Student: A target phenylalanine, lying against two binder helices, stands out at this site. The target is a peptidase/signaling protein from Afonbuvirus, possibly one domain of it.

Target: MDRNELIDKLKPYFKIQELVCPHCYSKFGETSWQFISTELLSTLYVLRTKIFNKPITINTWKAGGQFSQRGLRCNMCQLVKNKSSIYLSAHCLGKAIDFNVKDLDSNAVNNIVRQNAELFEYPIRLEANTDGWSHCDCYVPYNSKEKIVIFTA

Starting minibinder: MTEDERELDQLQETYYALAGVSMDELKRQIKALLRENGMNPDEYGIEYIDSAPDLQIILARLKNQVRRRQ

Structure prediction before any mutation:
């Protein structure tokens, strides 16, 4: 599925402000879709429509919620701005999301994702030992032999 | 104008100034900038990015991070 097709297929489920920080949304609006990696777009489509098939909570800031750094992060985001040196996380690359799935804790999310590894077009990482959220990213070497890599931060 | 507003303006200006730069050149500049700042470009999968806008915003962000921290 090409990039524009992925974006079109995601729009019924996500508004761009759910996937990017307030700073990026303020300057780029809908153009911000272009800053999310193809790998993450594909992964998010699988998570939302093939695996969980129910709402996935990422950012909530535009609706008055607390979450503003669970998707794309820019230089103005506090988690980036506070670094003493240059910092380029998977979130800064448009390759990561932090999220919740209703009624599932992070261990359950990780187990369900691992059981469905064959559905992903790209290798992914899942963060172990998170409390209150899940983390998924596409920061795996392109030639990885494993479809799903578990890491701890 | 606040420092935050200036940074956002610089980010947007840099992003659009990179329009038309080839993906190979964007990748080269990103990797060079990472190396100059003690980071290993291979850790970020830059070679496998297939979106010019994605590469443009990454490079624009890196340039602004370098400027702010210098």

Tutor: That is target Phe35. Every structure and outcome here is a prediction from modeled complexes, not a measurement.

Student: If the binder acquires serine 51 to alanine, which direction would binding move?

Tutor: Far downward, the prediction says. This loop serine only grazes target Arg3 and Gln34, yet the variant has no reliable docked arrangement. The contacts don't explain why.

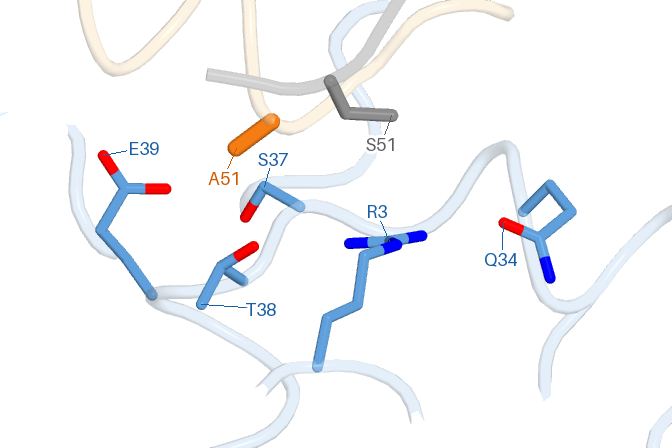
Serine 51 to alanine, overlaid on the earlier pose near target Arg3 and Gln34, with the old side chain gray, the new orange and target residues blue. These views use one predicted model apiece and draw its polar contacts as dashes; the discussion ignores those that don't recur across predictions.

Student: Gain, loss or no change from arginine 68 to tyrosine?

Tutor: A large predicted loss. The helix 3 arginine hydrogen-bonds to target Asn75's backbone, which a rigid ring may not reach. The variant cannot be placed with confidence.

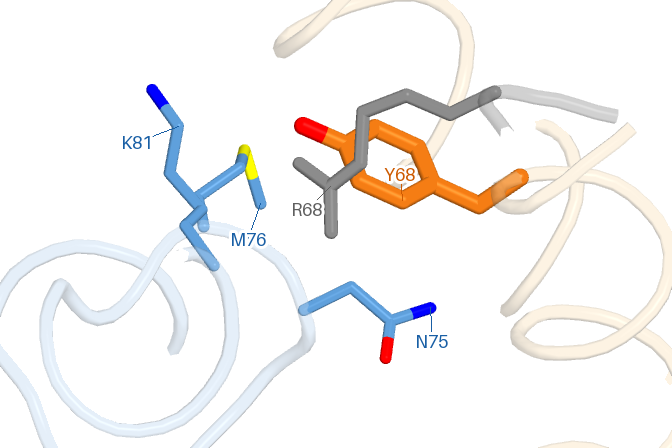
Arginine 68 to tyrosine, near target Asn75, Met76 and Lys81.

Student: Assume glutamine 65 to glutamate. Is binding predicted to drop?

Tutor: Yes, steeply. In helix 3, glutamine touches target Ile86 and hydrogen-bonds to Asn75 and Tyr87's backbone. Glutamate's side chain cannot donate hydrogen bonds, perhaps why no convincing complex emerges.

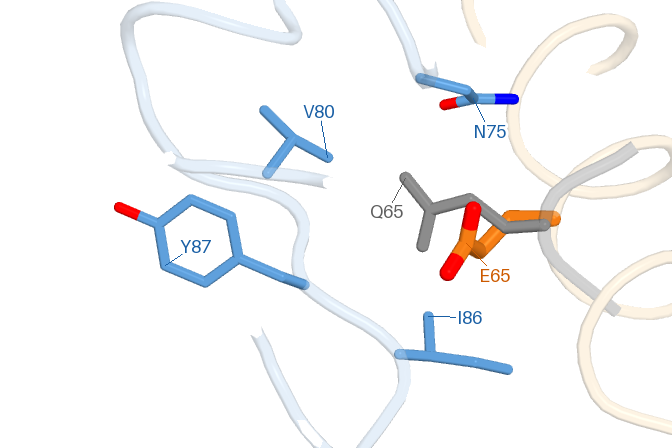
Glutamine 65 to glutamate, near target Asn75, Ile86 and Tyr87.

Student: Which way would arginine 69 to histidine move binding?

Tutor: Far upward in the prediction, making this the running best. At helix 3's end, arginine bonds to the backbones of target Lys83 and Ser85. Histidine bonds to Ser84's backbone instead and rests against Ser84, Ser85 and Ile86. A compact ring may suit this loop, although two binder backbone bonds to target Tyr139 disappear.

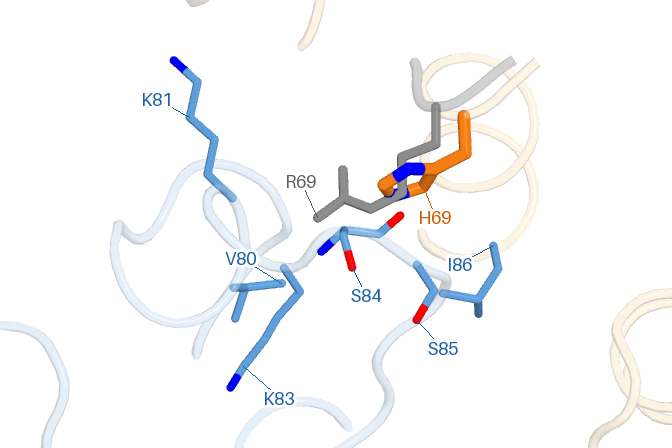
Arginine 69 to histidine, near target Lys83, Ser84, Ser85 and Ile86.

Student: Gain, loss or no change from leucine 11 to alanine?

Tutor: A heavy predicted loss, with the docking left uncertain. The leucine has no steady target contact, so it may instead support helix 1 within the fold.

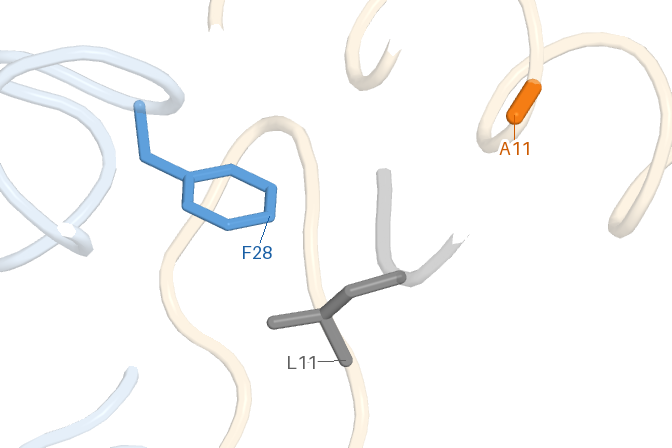
Leucine 11 to alanine, overlaid on the earlier pose near target Phe28.

Student: With isoleucine 57 to phenylalanine, is binding predicted to drop?

Tutor: No, to stay level, so isoleucine remains. This helix 3 position keeps target Phe35 but trades Phe28 for Leu72 and Leu93. Helix 1 both gains and loses contacts, so the changes may cancel.

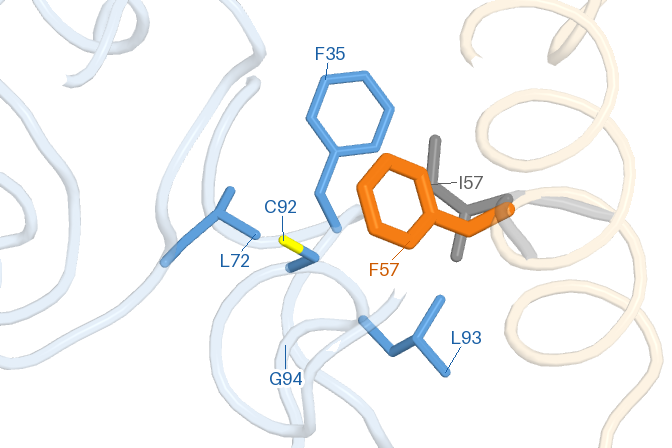
Isoleucine 57 to phenylalanine near target Phe35, Leu72 and Leu93, with the old binder overlaid on the new pose.

Student: And where would isoleucine 57 to valine take binding?

Tutor: Sharply downward, as modeled. Valine keeps target Phe35 but loses Phe28, and binder Leu62 and Val66 lose contacts too. It is probably too small here.

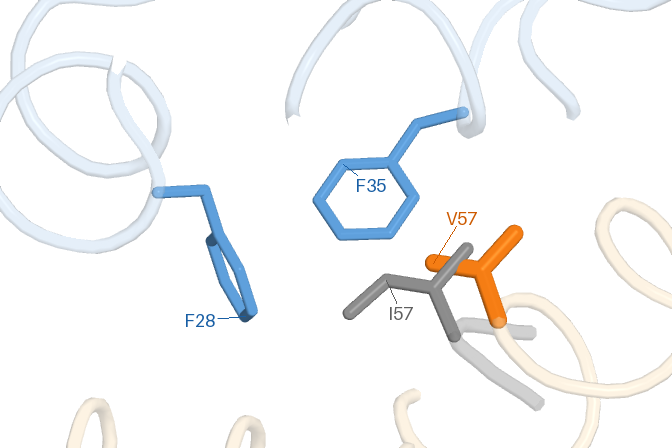
Isoleucine 57 to valine, near target Phe28 and Phe35.

Student: Gain, loss or no change from leucine 8 to threonine?

Tutor: A large computed loss, without a dependable pose. This helix 1 leucine nestles against target His23, Lys27 and Met76, which short, polar threonine probably covers poorly.

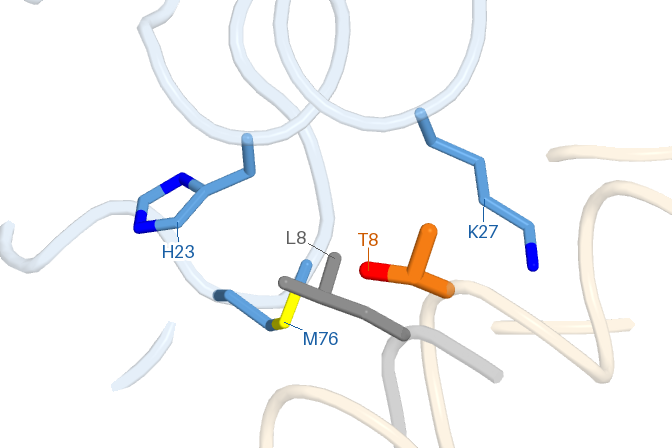
Leucine 8 to threonine, near target His23, Lys27 and Met76.

Student: Assume aspartate 9 to asparagine. Is binding predicted to drop?

Tutor: No, to rise, and this becomes the running best. A salt bridge from helix 1 to target Lys27 turns into a hydrogen bond. The neutral amide may shed water more cheaply.

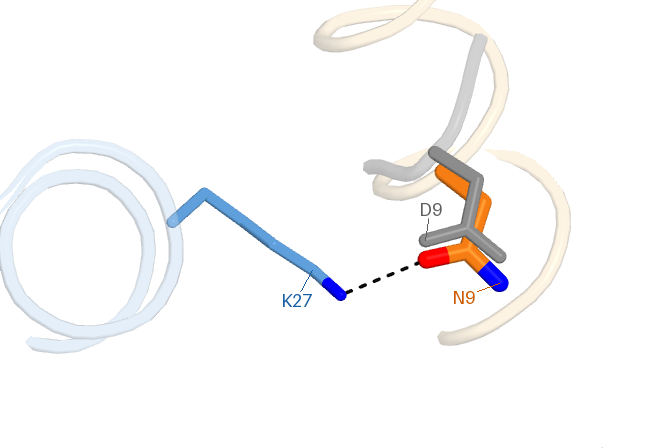
Aspartate 9 to asparagine, beside target Lys27.

Student: If the running best acquires asparagine 37 to histidine, where does binding go?

Tutor: Probably nowhere; the prediction is flat, and asparagine stays. Either side chain leans from helix 2 onto target Ile86, though binder His69 loses that contact in the variant.

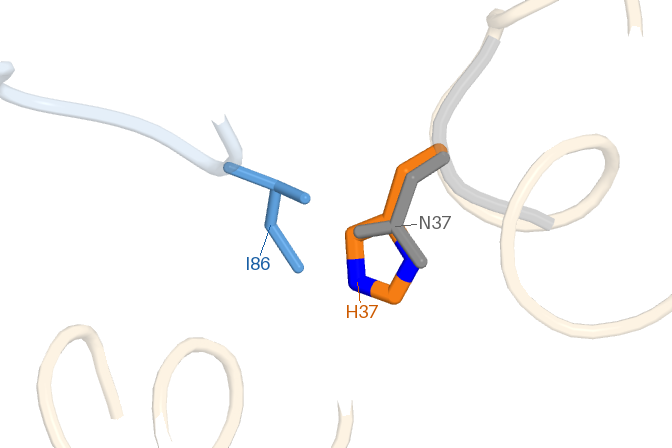
Asparagine 37 to histidine, beside target Ile86.

Student: Gain, loss or no change from combining leucine 8 to phenylalanine, tyrosine 48 to histidine and aspartate 50 to glutamate?

Tutor: A large predicted loss. Phe8 adds contacts with target Cys24 and Cys74, while binder Arg61 loses Cys74. In the binder's loop, His48 keeps target Tyr142, but Glu50 drops the hydrogen bond to target Thr38. No single mutation can be blamed.

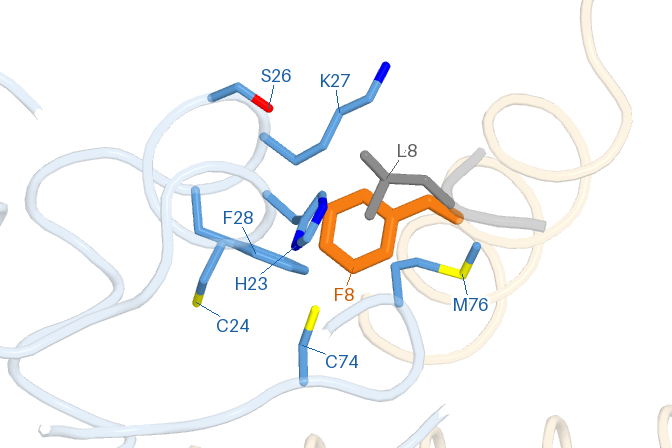
Leucine 8 to phenylalanine, near target His23, Cys24, Lys27, Cys74 and Met76.

Student: Assume methionine 39 to aspartate. Is a drop predicted?

Tutor: Yes, a big one. The loop methionine lies against target Ile86, which aspartate hardly reaches. A short, charged group likely suits that hydrophobic surface poorly.

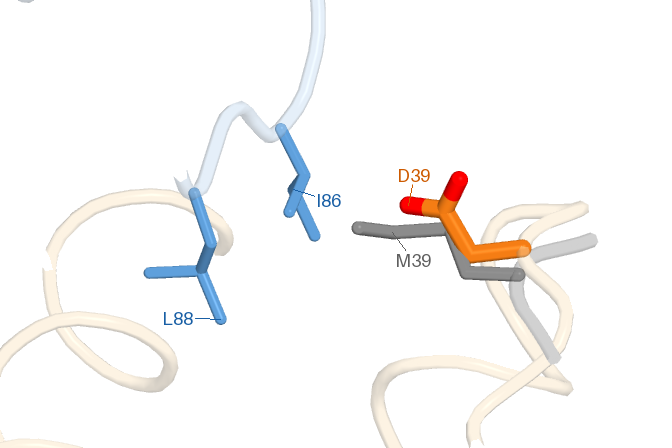
Methionine 39 to aspartate, near target Ile86 and Leu88.

Student: Which direction for glutamine 12 to glutamate?

Tutor: Neither; predicted binding holds, and glutamine stays. This helix 1 position gains a salt bridge to target Lys27 but gives up its bond to that residue's backbone and its Phe28 contact, apparently an even trade.

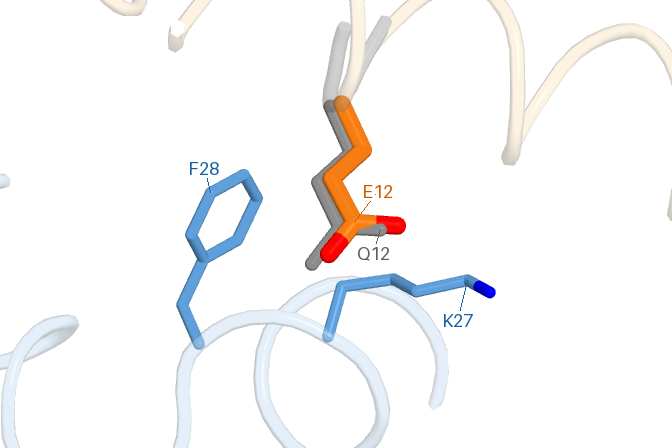
Glutamine 12 to glutamate, near target Lys27 and Phe28.

Student: Gain, loss or no change from tyrosine 48 to glutamate, aspartate 54 to glutamine and isoleucine 57 to phenylalanine together?

Tutor: A predicted gain, and all three carry forward. Glu48 lets go of target Tyr142. In helix 3, Gln54 keeps target Phe35 and adds hydrogen bonds to the backbones of Gln34 and Leu93. Phe57 keeps both target phenylalanines and adds Cys24, Leu72 and Cys74. Fuller packing may help, but Phe57 alone was level earlier, so the credit goes to the combination.

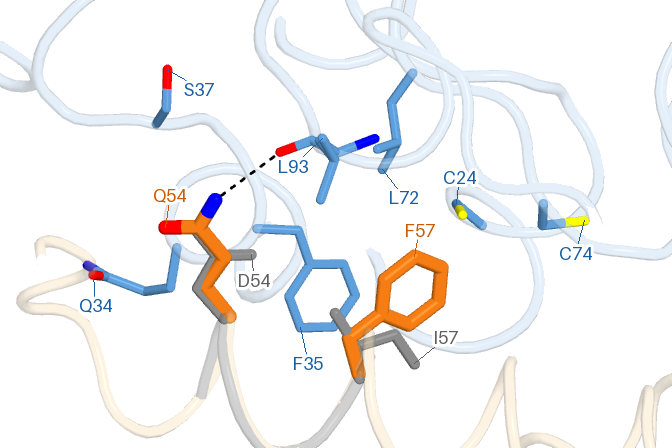
Aspartate 54 to glutamine and isoleucine 57 to phenylalanine, near target Gln34, Phe35, Leu72 and Leu93.

Student: Assume glutamine 54 to leucine. Is binding predicted to drop?

Tutor: No, to stay level, so glutamine remains. Leucine loses both hydrogen bonds but touches target Phe35 and Ser37, while binder Tyr16 and Ile58 pick up contacts that may compensate.

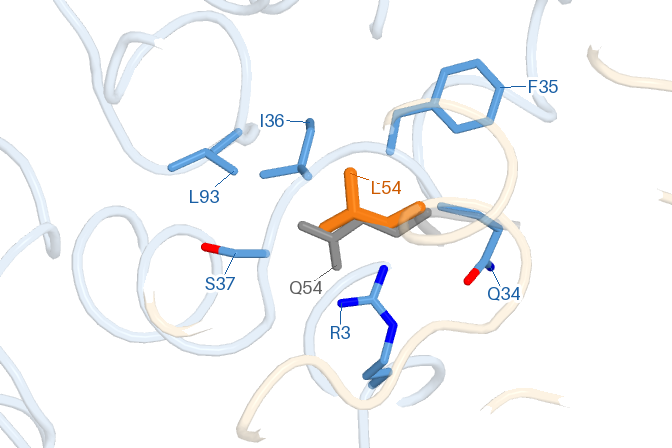
Glutamine 54 to leucine, near target Gln34, Phe35, Ser37 and Leu93.

Student: Where would valine 66 to isoleucine move binding?

Tutor: Nowhere much, by prediction, and valine stays. Both meet target Ile86 from helix 3, and the extra carbon finds no new partner.

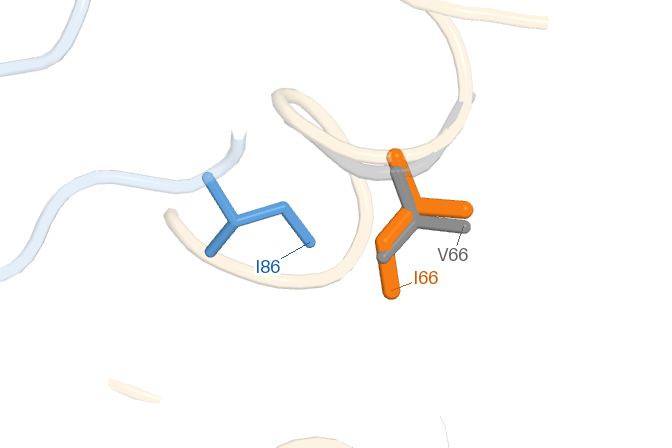
Valine 66 to isoleucine, beside target Ile86.

Student: Which design is best overall?

Tutor: The one carrying Asn9, Glu48, Gln54, Phe57 and His69, predicted to bind far better than the start, with a confidently modeled interface.

Final design: MTEDERELNQLQETYYALAGVSMDELKRQIKALLRENGMNPDEYGIEEIDSAPQLQFILARLKNQVRRHQ

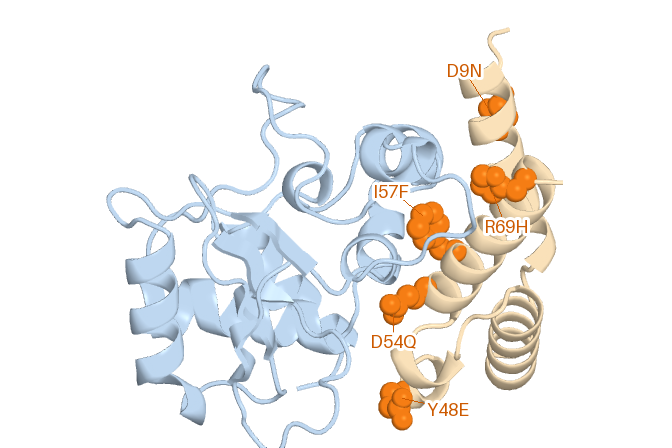
The final complex, with the target pale blue, the binder pale orange and the changed side chains as orange spheres.

Student: So what does this target want from a binder?

Tutor: The predictions favor hydrophobic cover in three places: Leu8 against target His23, Lys27 and Met76; Met39 against target Ile86; and isoleucine or phenylalanine at 57 against target Phe28 and Phe35, with phenylalanine doing best alongside the mutations at 48 and 54.

Around these, they favor hydrogen bonding: Asn9 to target Lys27, and Gln65 and His69 to the backbone of the target's Ser84 to Tyr87 loop. Binder positions 12, 37, 54 and 66 allow some latitude.

They disfavor smaller side chains at 8, 11 and 57 and acidic ones at 39 and 65. They also favor keeping Ser51 and Arg68, though only one alternative to each is modeled.